The target is a pyridoxamine 5'-phosphate oxidase N-terminal domain-containing protein from Candidatus Wolfebacteria.

Target sequence: MNLTEKQKELLNRRKVVALATASKDADPQVTFVEINLVEDDDLVFTDNQMTTARNNILENGKVVLMAFEQDYGYCLKLFGTAQYHTGGERFEYVKHLADNEGFSPRAAVVITIEHVIEFS

Starting nanobody (VHH), numbered sequentially along the chain: QVQLVESGGGLVQAGGSLRLSCAASGSTFSLLNFGWYRQAPGKERELVAAIKRVGGITYYADSVKGRFTISRDNAKNTVYLQMNSLKPEDTAVYYCAARYSDETYYYWGQGTQVTVSS

The predicted pose of the binder on its target:
Amino acid sequence: MNLTEKQKELLNRRKVVALATASKDADPQVTFVEINLVEDDDLVFTDNQMTTARNNILENGKVVLMAFEQDYGYCLKLFGTAQYHTGGERFEYVKHLADNEGFSPRAAVVITIEHVIEFS
Amino acid sequence: QVQLVESGGGLVQAGGSLRLSCAASGSTFSLLNFGWYRQAPGKERELVAAIKRVGGITYYADSVKGRFTISRDNAKNTVYLQMNSLKPEDTAVYYCAARYSDETYYYWGQGTQVTVSS
């Protein structure tokens, strides 16, 4: 599904978001990630050093992202499916980001957005 | 503009320790990624250690792994480089560098000299 311009504006400005994942046994995990790219229907971030979140994504790919204004006056909950790319165009994109200079990206994580809840 | 001021350099015996500090001003500290670079006489500037603004993600050059530790204190707007087990090869001017995650340009400090005698 396509993100609205308002949703994309928040994500481009509030790039650090909470990422929720879970194992097949429903053991939850939450961590912070920094979004590297916002497109109409997907998001991209880099895996440099993820641990449990990486294992969960490789196992089932179900994720929720949460982003919000500092005053909580506009909040997004984004439901999607994560794909873990260790090669190809998306991986080359994150490898060459200035933000990743000096770091050793392991993958690009691509989130296909399926459903969005806005709240305040 | 981002302003970076390094301190903590000096002369130290091989095997000793130093802690470098980089005080940042003129920006929101939490939006910056930081790195420590060094330049020895006649050599090109090299990245020694880096730390991202979130997640505790760090990088170390192979020549310093296990001896140097980069850290950041968002409350004090300061980045540190703890240098242990110093070697004469670590002698250089050490520069703090900062960058916003969506920019390619680095802001640089003026550097602090570290001299390791044998």

All structures and effects on binding described here are a prediction model's estimates, presumably reasonable but never measured.

The first candidate changes binder Gly55 to Asn in CDR2. According to the prediction, this variant binds better than the starting design. The starting nanobody cannot be placed reliably on the target, whereas Asn55 hydrogen-bonds to the backbone of target Phe32. Its amide plausibly supplies an anchor that glycine lacks. This candidate becomes the reference, meaning the best design so far and the one to which new mutations are applied.

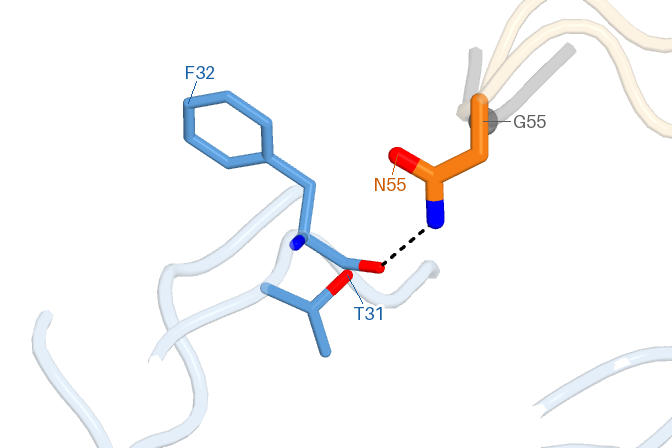
Gly55 to Asn near target Thr31 and Phe32, with the old side chain in gray, the new one in orange and target residues in blue. Here and below, any dashes link polar atoms that lie close in one sampled model; the text counts only contacts that most of the models share.

Mutating Tyr59 to Thr in CDR2 is predicted to boost affinity. Tyrosine rests against target Gly102 and Phe103; threonine keeps both contacts and adds a hydrogen bond to the backbone of that glycine. A smaller side chain may let this target loop fit more comfortably against the binder. Thr59 is carried forward.

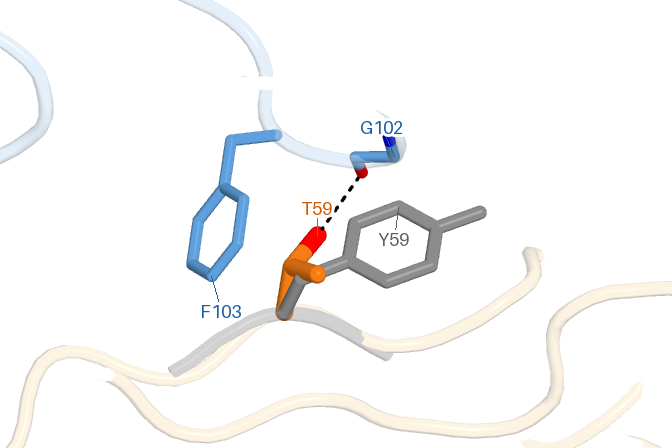
Tyr59 to Thr beside target Gly102 and Phe103.

For the binder carrying Arg53 to Gly in CDR2, the modelled association is strongly disfavored relative to the reference. Arg53 forms a salt bridge with target Glu34, and the glycine variant has no dependable binding mode. Loss of the charge pair is a likely cause, perhaps compounded by a more flexible loop. Arg53 stays.

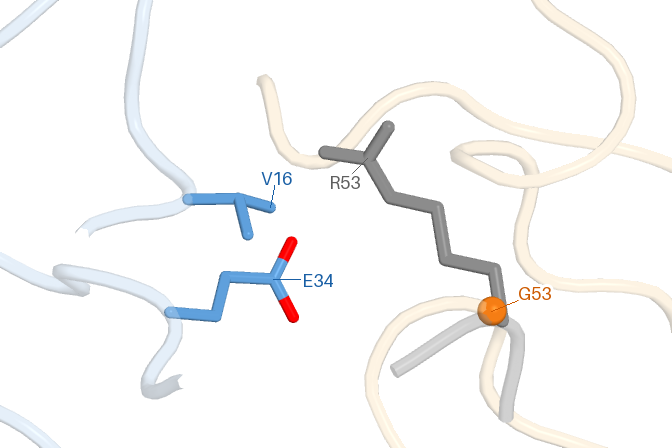
Arg53 to Gly with target Val16 and Glu34.

Relative to the reference, Asn33 to Glu in CDR1 makes the predicted interaction much weaker. Asn33 hydrogen-bonds to target Asp99, but with glutamate the binder's placement becomes uncertain. The mutation would bring two carboxylates together, which suggests repulsion as the reason. It is discarded.

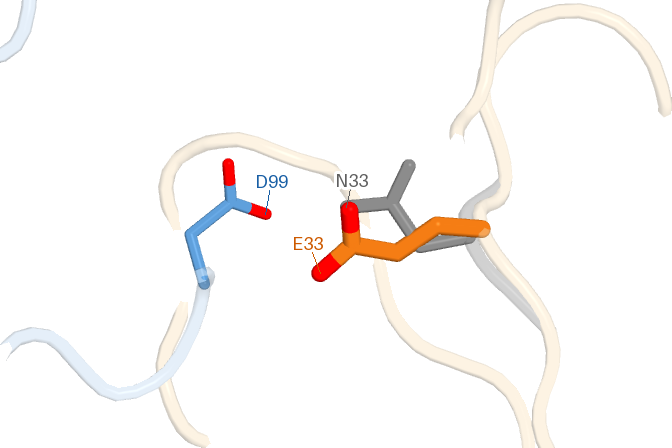
Asn33 to Glu, overlaid on the reference pose, near target Asp99.

The next candidate changes Thr104 to Asp in CDR3 and is predicted to bind about as well as the reference. Thr104 only grazes target Ala98, and aspartate finds no lasting partner, as suits a peripheral position. The salt bridge between binder Lys52 and target Asp99 also disappears, without evident net cost. The reference is unchanged.

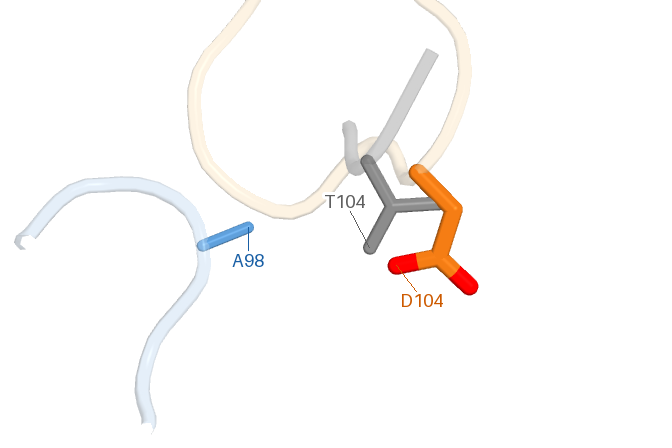
Thr104 to Asp beside target Ala98.

Together, Ile51 to Trp and Val54 to Arg in CDR2 and Thr104 to Tyr in CDR3 severely compromise computed affinity. In the reference, Val54 sits against target Val16, Phe32 and Glu34, while Ile51 and Thr104 merely brush target Phe103 and Ala98, respectively. The variant has no credible pose. A long, charged arginine may fit poorly on the largely nonpolar patch that valine covers, but all three mutations add bulk and none can be singled out. None is kept.

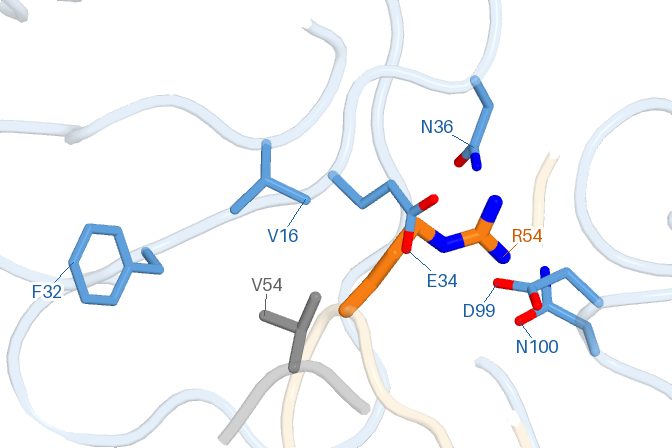
Val54 to Arg, overlaid on the reference pose, with target Val16, Phe32, Glu34, Asn36, Asp99 and Asn100.

For the binder carrying Arg53 to Lys and Ile57 to Val in CDR2, plus Ser101 to Thr in CDR3, predicted association is heavily disfavored. Beforehand, Arg53 and Ser101 both engage target Glu34, and Ile57 lies against target Gln49 and Phe103. Afterward, no reliable complex emerges. Each exchange is conservative, so the combined result suggests that exact reach and shape matter at one or more of these sites. The reference stands.

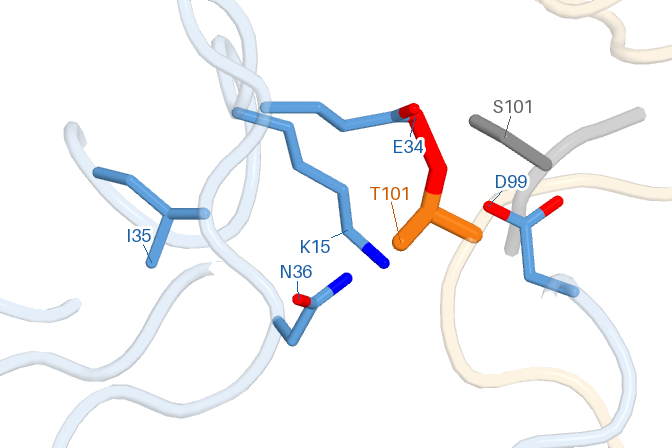
Ser101 to Thr with target Lys15, Glu34, Ile35, Asn36 and Asp99.

Compared with the reference, Lys52 to Arg in CDR2 makes the modelled interaction far weaker. Lys52 pairs with the carboxylate of target Asp99, hydrogen-bonds to that residue's backbone and to target Asn100, and leans on target Phe103. Arginine preserves the charge, yet the pose becomes unreliable. The site may suit a compact ammonium group better than a broad guanidinium, and lysine is retained.

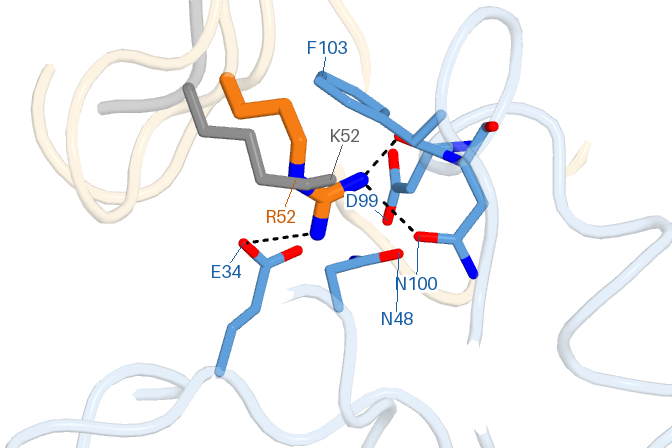
Lys52 to Arg among target Glu34, Asn48, Asp99, Asn100 and Phe103.

Another candidate combines Lys52 to Asn, Thr59 to Ser and Ser101 to His. According to the prediction, it binds far worse than the reference. The mutations affect the Lys52 network, the contacts of Thr59 with target Gly102 and Phe103, and the hydrogen bond from Ser101 to target Glu34, and no convincing pose remains. Asparagine may be too short or histidine too bulky, but their effects cannot be separated. The set is dropped.

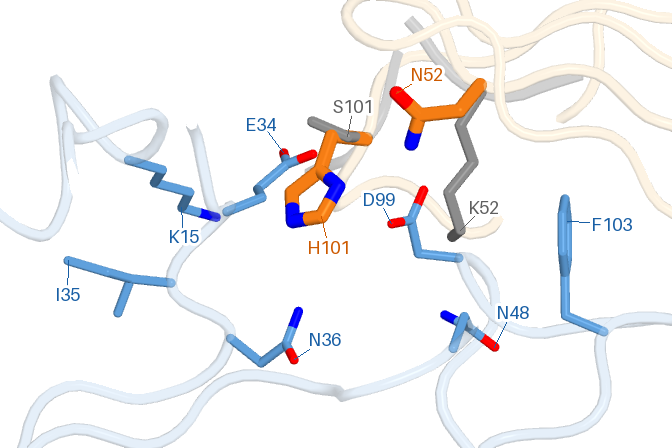
Lys52 to Asn and Ser101 to His, overlaid on the reference pose, with target Lys15, Glu34, Ile35, Asn36, Asn48, Asp99 and Phe103.

Mutating Asn33 to Tyr in CDR1, along with Ala50 to Leu and Thr58 to Ile in CDR2, sharply reduces expected affinity. In the reference, Asn33 bonds to target Asp99, Ala50 abuts target Phe103, and the Thr58 backbone bonds to target Gln49. The variant cannot be positioned with confidence. Crowding by the larger tyrosine or leucine is one possible explanation, and the reference is again retained.

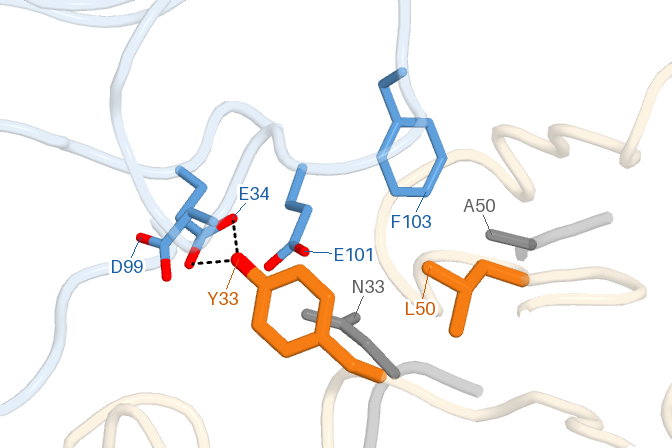
Asn33 to Tyr and Ala50 to Leu with target Glu34, Asp99, Glu101 and Phe103.

For the binder carrying Asp102 to Gly in CDR3, the computed association is strongly favored over the reference. The aspartate makes only glancing contact with target Lys15, whereas the glycine backbone hydrogen-bonds to target Asp99. Removing a negative charge near an acidic surface, while freeing the loop to turn, probably allows this approach. The binder's Asn33 hydrogen bond and Lys52 salt bridge to target Asp99 are both lost, so neither appears essential. This candidate becomes the reference.

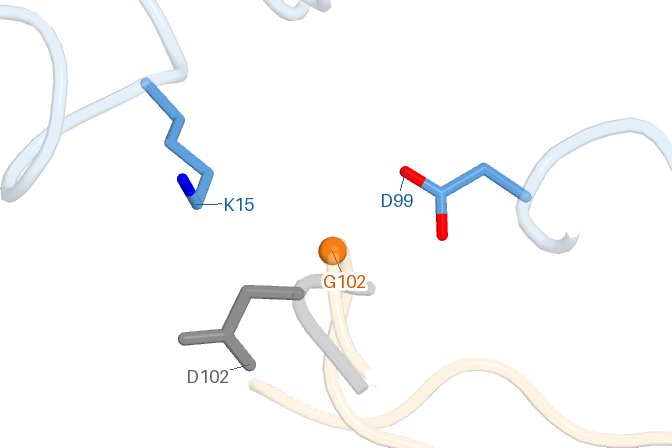
Asp102 to Gly near target Lys15 and Asp99.

Relative to this reference, Asn55 to Gly and Thr59 to Tyr, combined with Glu103 to Tyr in CDR3, make the predicted interaction much weaker. The first two restore starting residues and remove the hydrogen bonds to the backbones of target Phe32 and Gly102. Packing also lapses between binder Val54 and target Glu34, and between binder Arg99 and target Asp99. Binder position 103 only skims target Ala98 with either side chain, which makes the reversions the likelier cause. The mutations are not adopted.

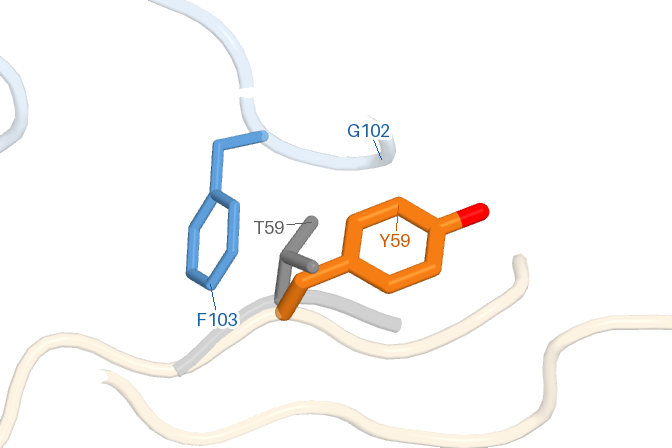
Thr59 to Tyr beside target Gly102 and Phe103.

The CDR3 variant with Ser101 to Thr, Gly102 to Ala and Tyr106 to Leu is predicted to bind far worse than the reference. The original residues hydrogen-bond to target Glu34, Asp99 and Glu101, respectively, and the variant lacks a well-defined pose. Extra methyl groups at binder positions 101 and 102 could hinder a closely fitting turn, although neither mutation is tested alone. The reference stays.

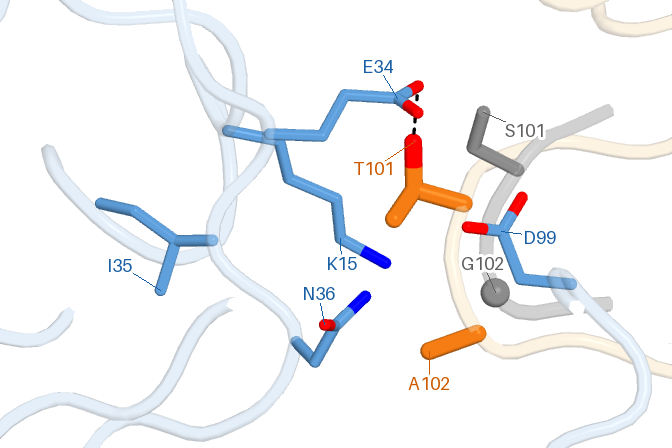
Ser101 to Thr and Gly102 to Ala with target Lys15, Glu34, Ile35, Asn36 and Asp99.

Jointly, Leu31 to Asn in CDR1, Thr59 to Gly in CDR2 and Tyr106 to Pro in CDR3 boost predicted affinity. Binder position 31 has no persistent contact before or after. Gly59 gives up the hydrogen bond to target Gly102 and most of the packing, and Pro106 loses the bond to target Glu101.

The gains lie elsewhere. In the binder framework, Leu47 now meets target Glu101, and Tyr60 forms a backbone-to-backbone hydrogen bond with target Gly102. Binder Arg99 leaves target Ala98 and bonds to the backbone of target Asp99. Removing the side chain at position 59 may let the target loop settle against the framework, but no single mutation can be credited. All three are carried forward.

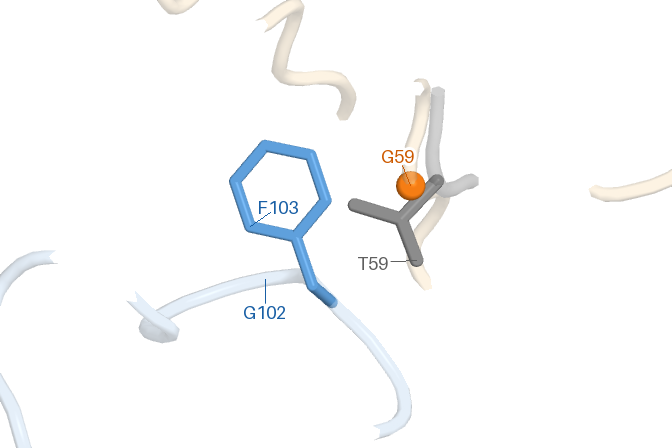
Thr59 to Gly beside target Gly102 and Phe103.

For the binder carrying Lys52 to Asp, modelled association is greatly disfavored relative to the new reference. Aspartate still touches target Phe103 but loses the hydrogen bonds to target Asp99 and Asn100. The pose shifts, and binder Tyr60 and Arg99 lose their bonds to the target backbone. A short, acidic side chain probably cannot reach lysine's partners and may be repelled by target Asp99. Lys52 stays.

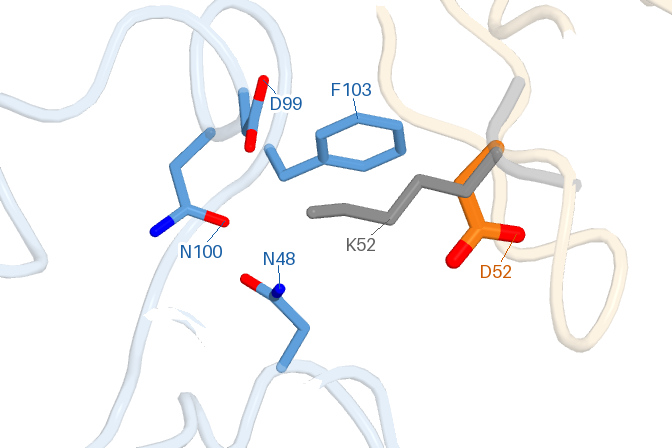
Lys52 to Asp with target Asn48, Asp99, Asn100 and Phe103.

Applied to the current reference, Lys52 to Arg makes the computed interaction far weaker. This time arginine reproduces lysine's contacts, bonding to the target's Asp99 backbone and Asn100 and resting on its Phe103. The contacts therefore do not explain the loss, although it agrees with the earlier preference for lysine. The mutation is rejected.

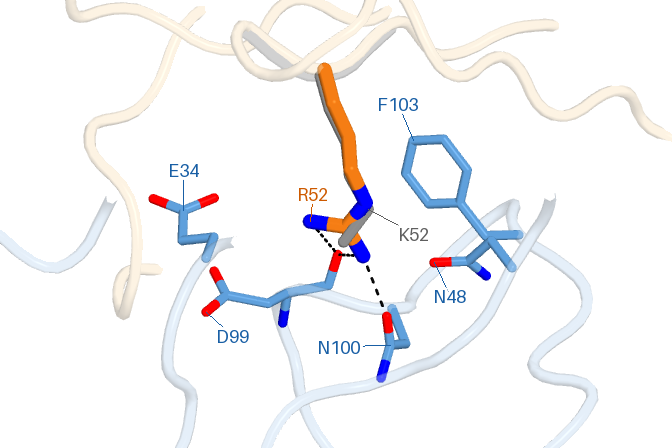
Lys52 to Arg with target Glu34, Asn48, Asp99, Asn100 and Phe103.

According to the prediction, the Ala50 to Arg variant binds worse than the reference. Arginine keeps the contact with target Phe103 and adds hydrogen bonds to the backbones of target Ala98 and Glu101. However, binder Tyr60 loses its bond to target Gly102, and binder Arg99 switches from the backbone of target Asp99 to that of Ala98. The larger residue seems to gain its bonds at the expense of the surrounding fit. Ala50 is kept.

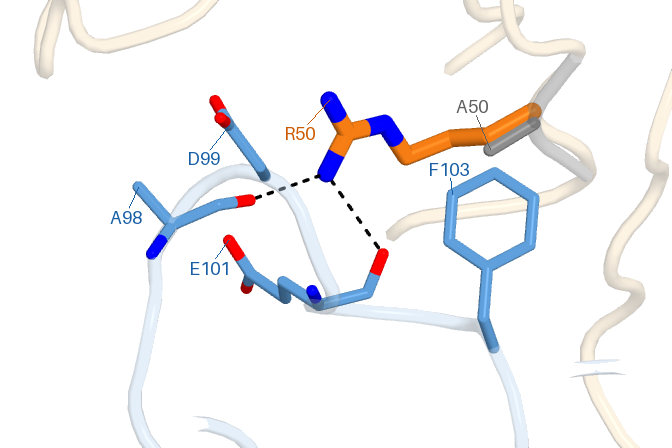
Ala50 to Arg with target Ala98, Asp99, Glu101 and Phe103.

The Arg53 to His mutation compromises expected affinity. The salt bridge with target Glu34 gives way to a hydrogen bond. Histidine is shorter and mostly neutral, so it probably replaces arginine only in part, consistent with the larger loss seen earlier for glycine. Arg53 remains.

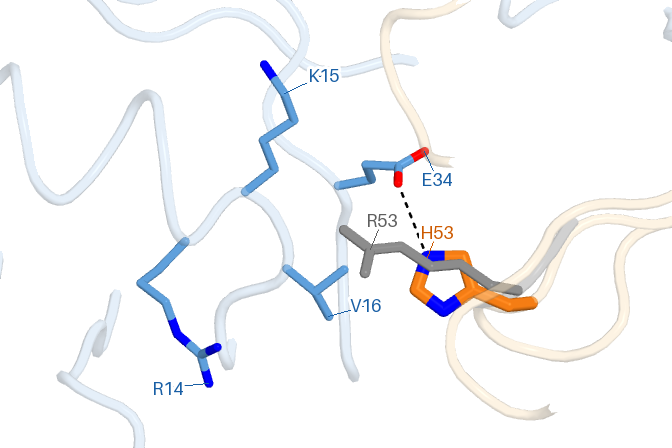
Arg53 to His with target Arg14, Lys15, Val16 and Glu34.

For the binder carrying Thr58 to Asp, predicted association is about on par with the reference. The backbone hydrogen bond to target Gln49 persists, and the aspartate side chain adds another to the same residue. The cost of stripping water from a carboxylate may offset that gain. The mutation is not carried forward.

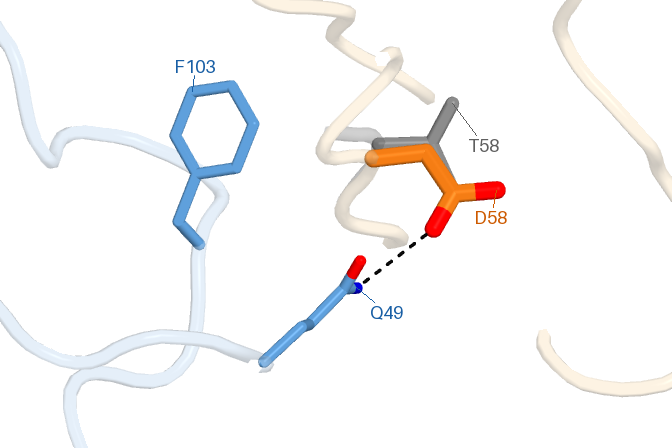
Thr58 to Asp near target Gln49 and Phe103.

The best design overall differs from the start by Leu31 to Asn, Gly55 to Asn, Tyr59 to Gly, Asp102 to Gly and Tyr106 to Pro. It is predicted to bind far better than the starting nanobody, and its interface is modelled with confidence.

Final sequence: QVQLVESGGGLVQAGGSLRLSCAASGSTFSNLNFGWYRQAPGKERELVAAIKRVNGITGYADSVKGRFTISRDNAKNTVYLQMNSLKPEDTAVYYCAARYSGETYPYWGQGTQVTVSS

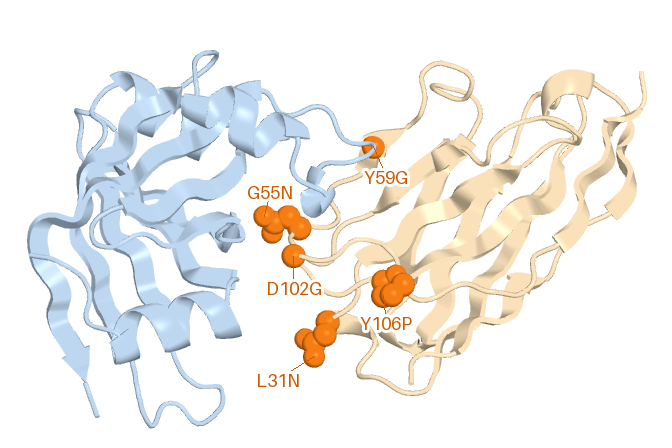
The final complex, with the target in pale blue, the binder in pale orange and side chains that differ from the start as orange spheres.

The predictions favor a binder that uses CDR2 and CDR3 to span the target's strand residues Val16, Phe32 and Glu34 and its segment from Asp99 to Phe103. CDR2 carries most of the interface. Position 52 favors lysine specifically, facing target Asp99, Asn100 and Phe103. Position 53 favors arginine for the salt bridge with target Glu34, and position 55 favors asparagine over glycine for a bond to the target Phe32 backbone. Binder Ala50, Val54 and Ile57 supply nonpolar packing, although the last two are varied only in combinations. A small residue is preferred at position 59, and with glycine there, framework Leu47 and Tyr60 join the interface. In CDR3, Arg99 forms a salt bridge with target Asp99, Ser101 bonds to target Glu34, and glycine at position 102 brings the binder backbone to target Asp99.

The predictions disfavor acidic residues at binder positions 33, 52 and 102, all near target Asp99, while tolerating aspartate at 58 and 104. They also argue against bulk at 50 and 59, and against replacing Lys52 or Arg53, even with side chains that retain or resemble their contacts.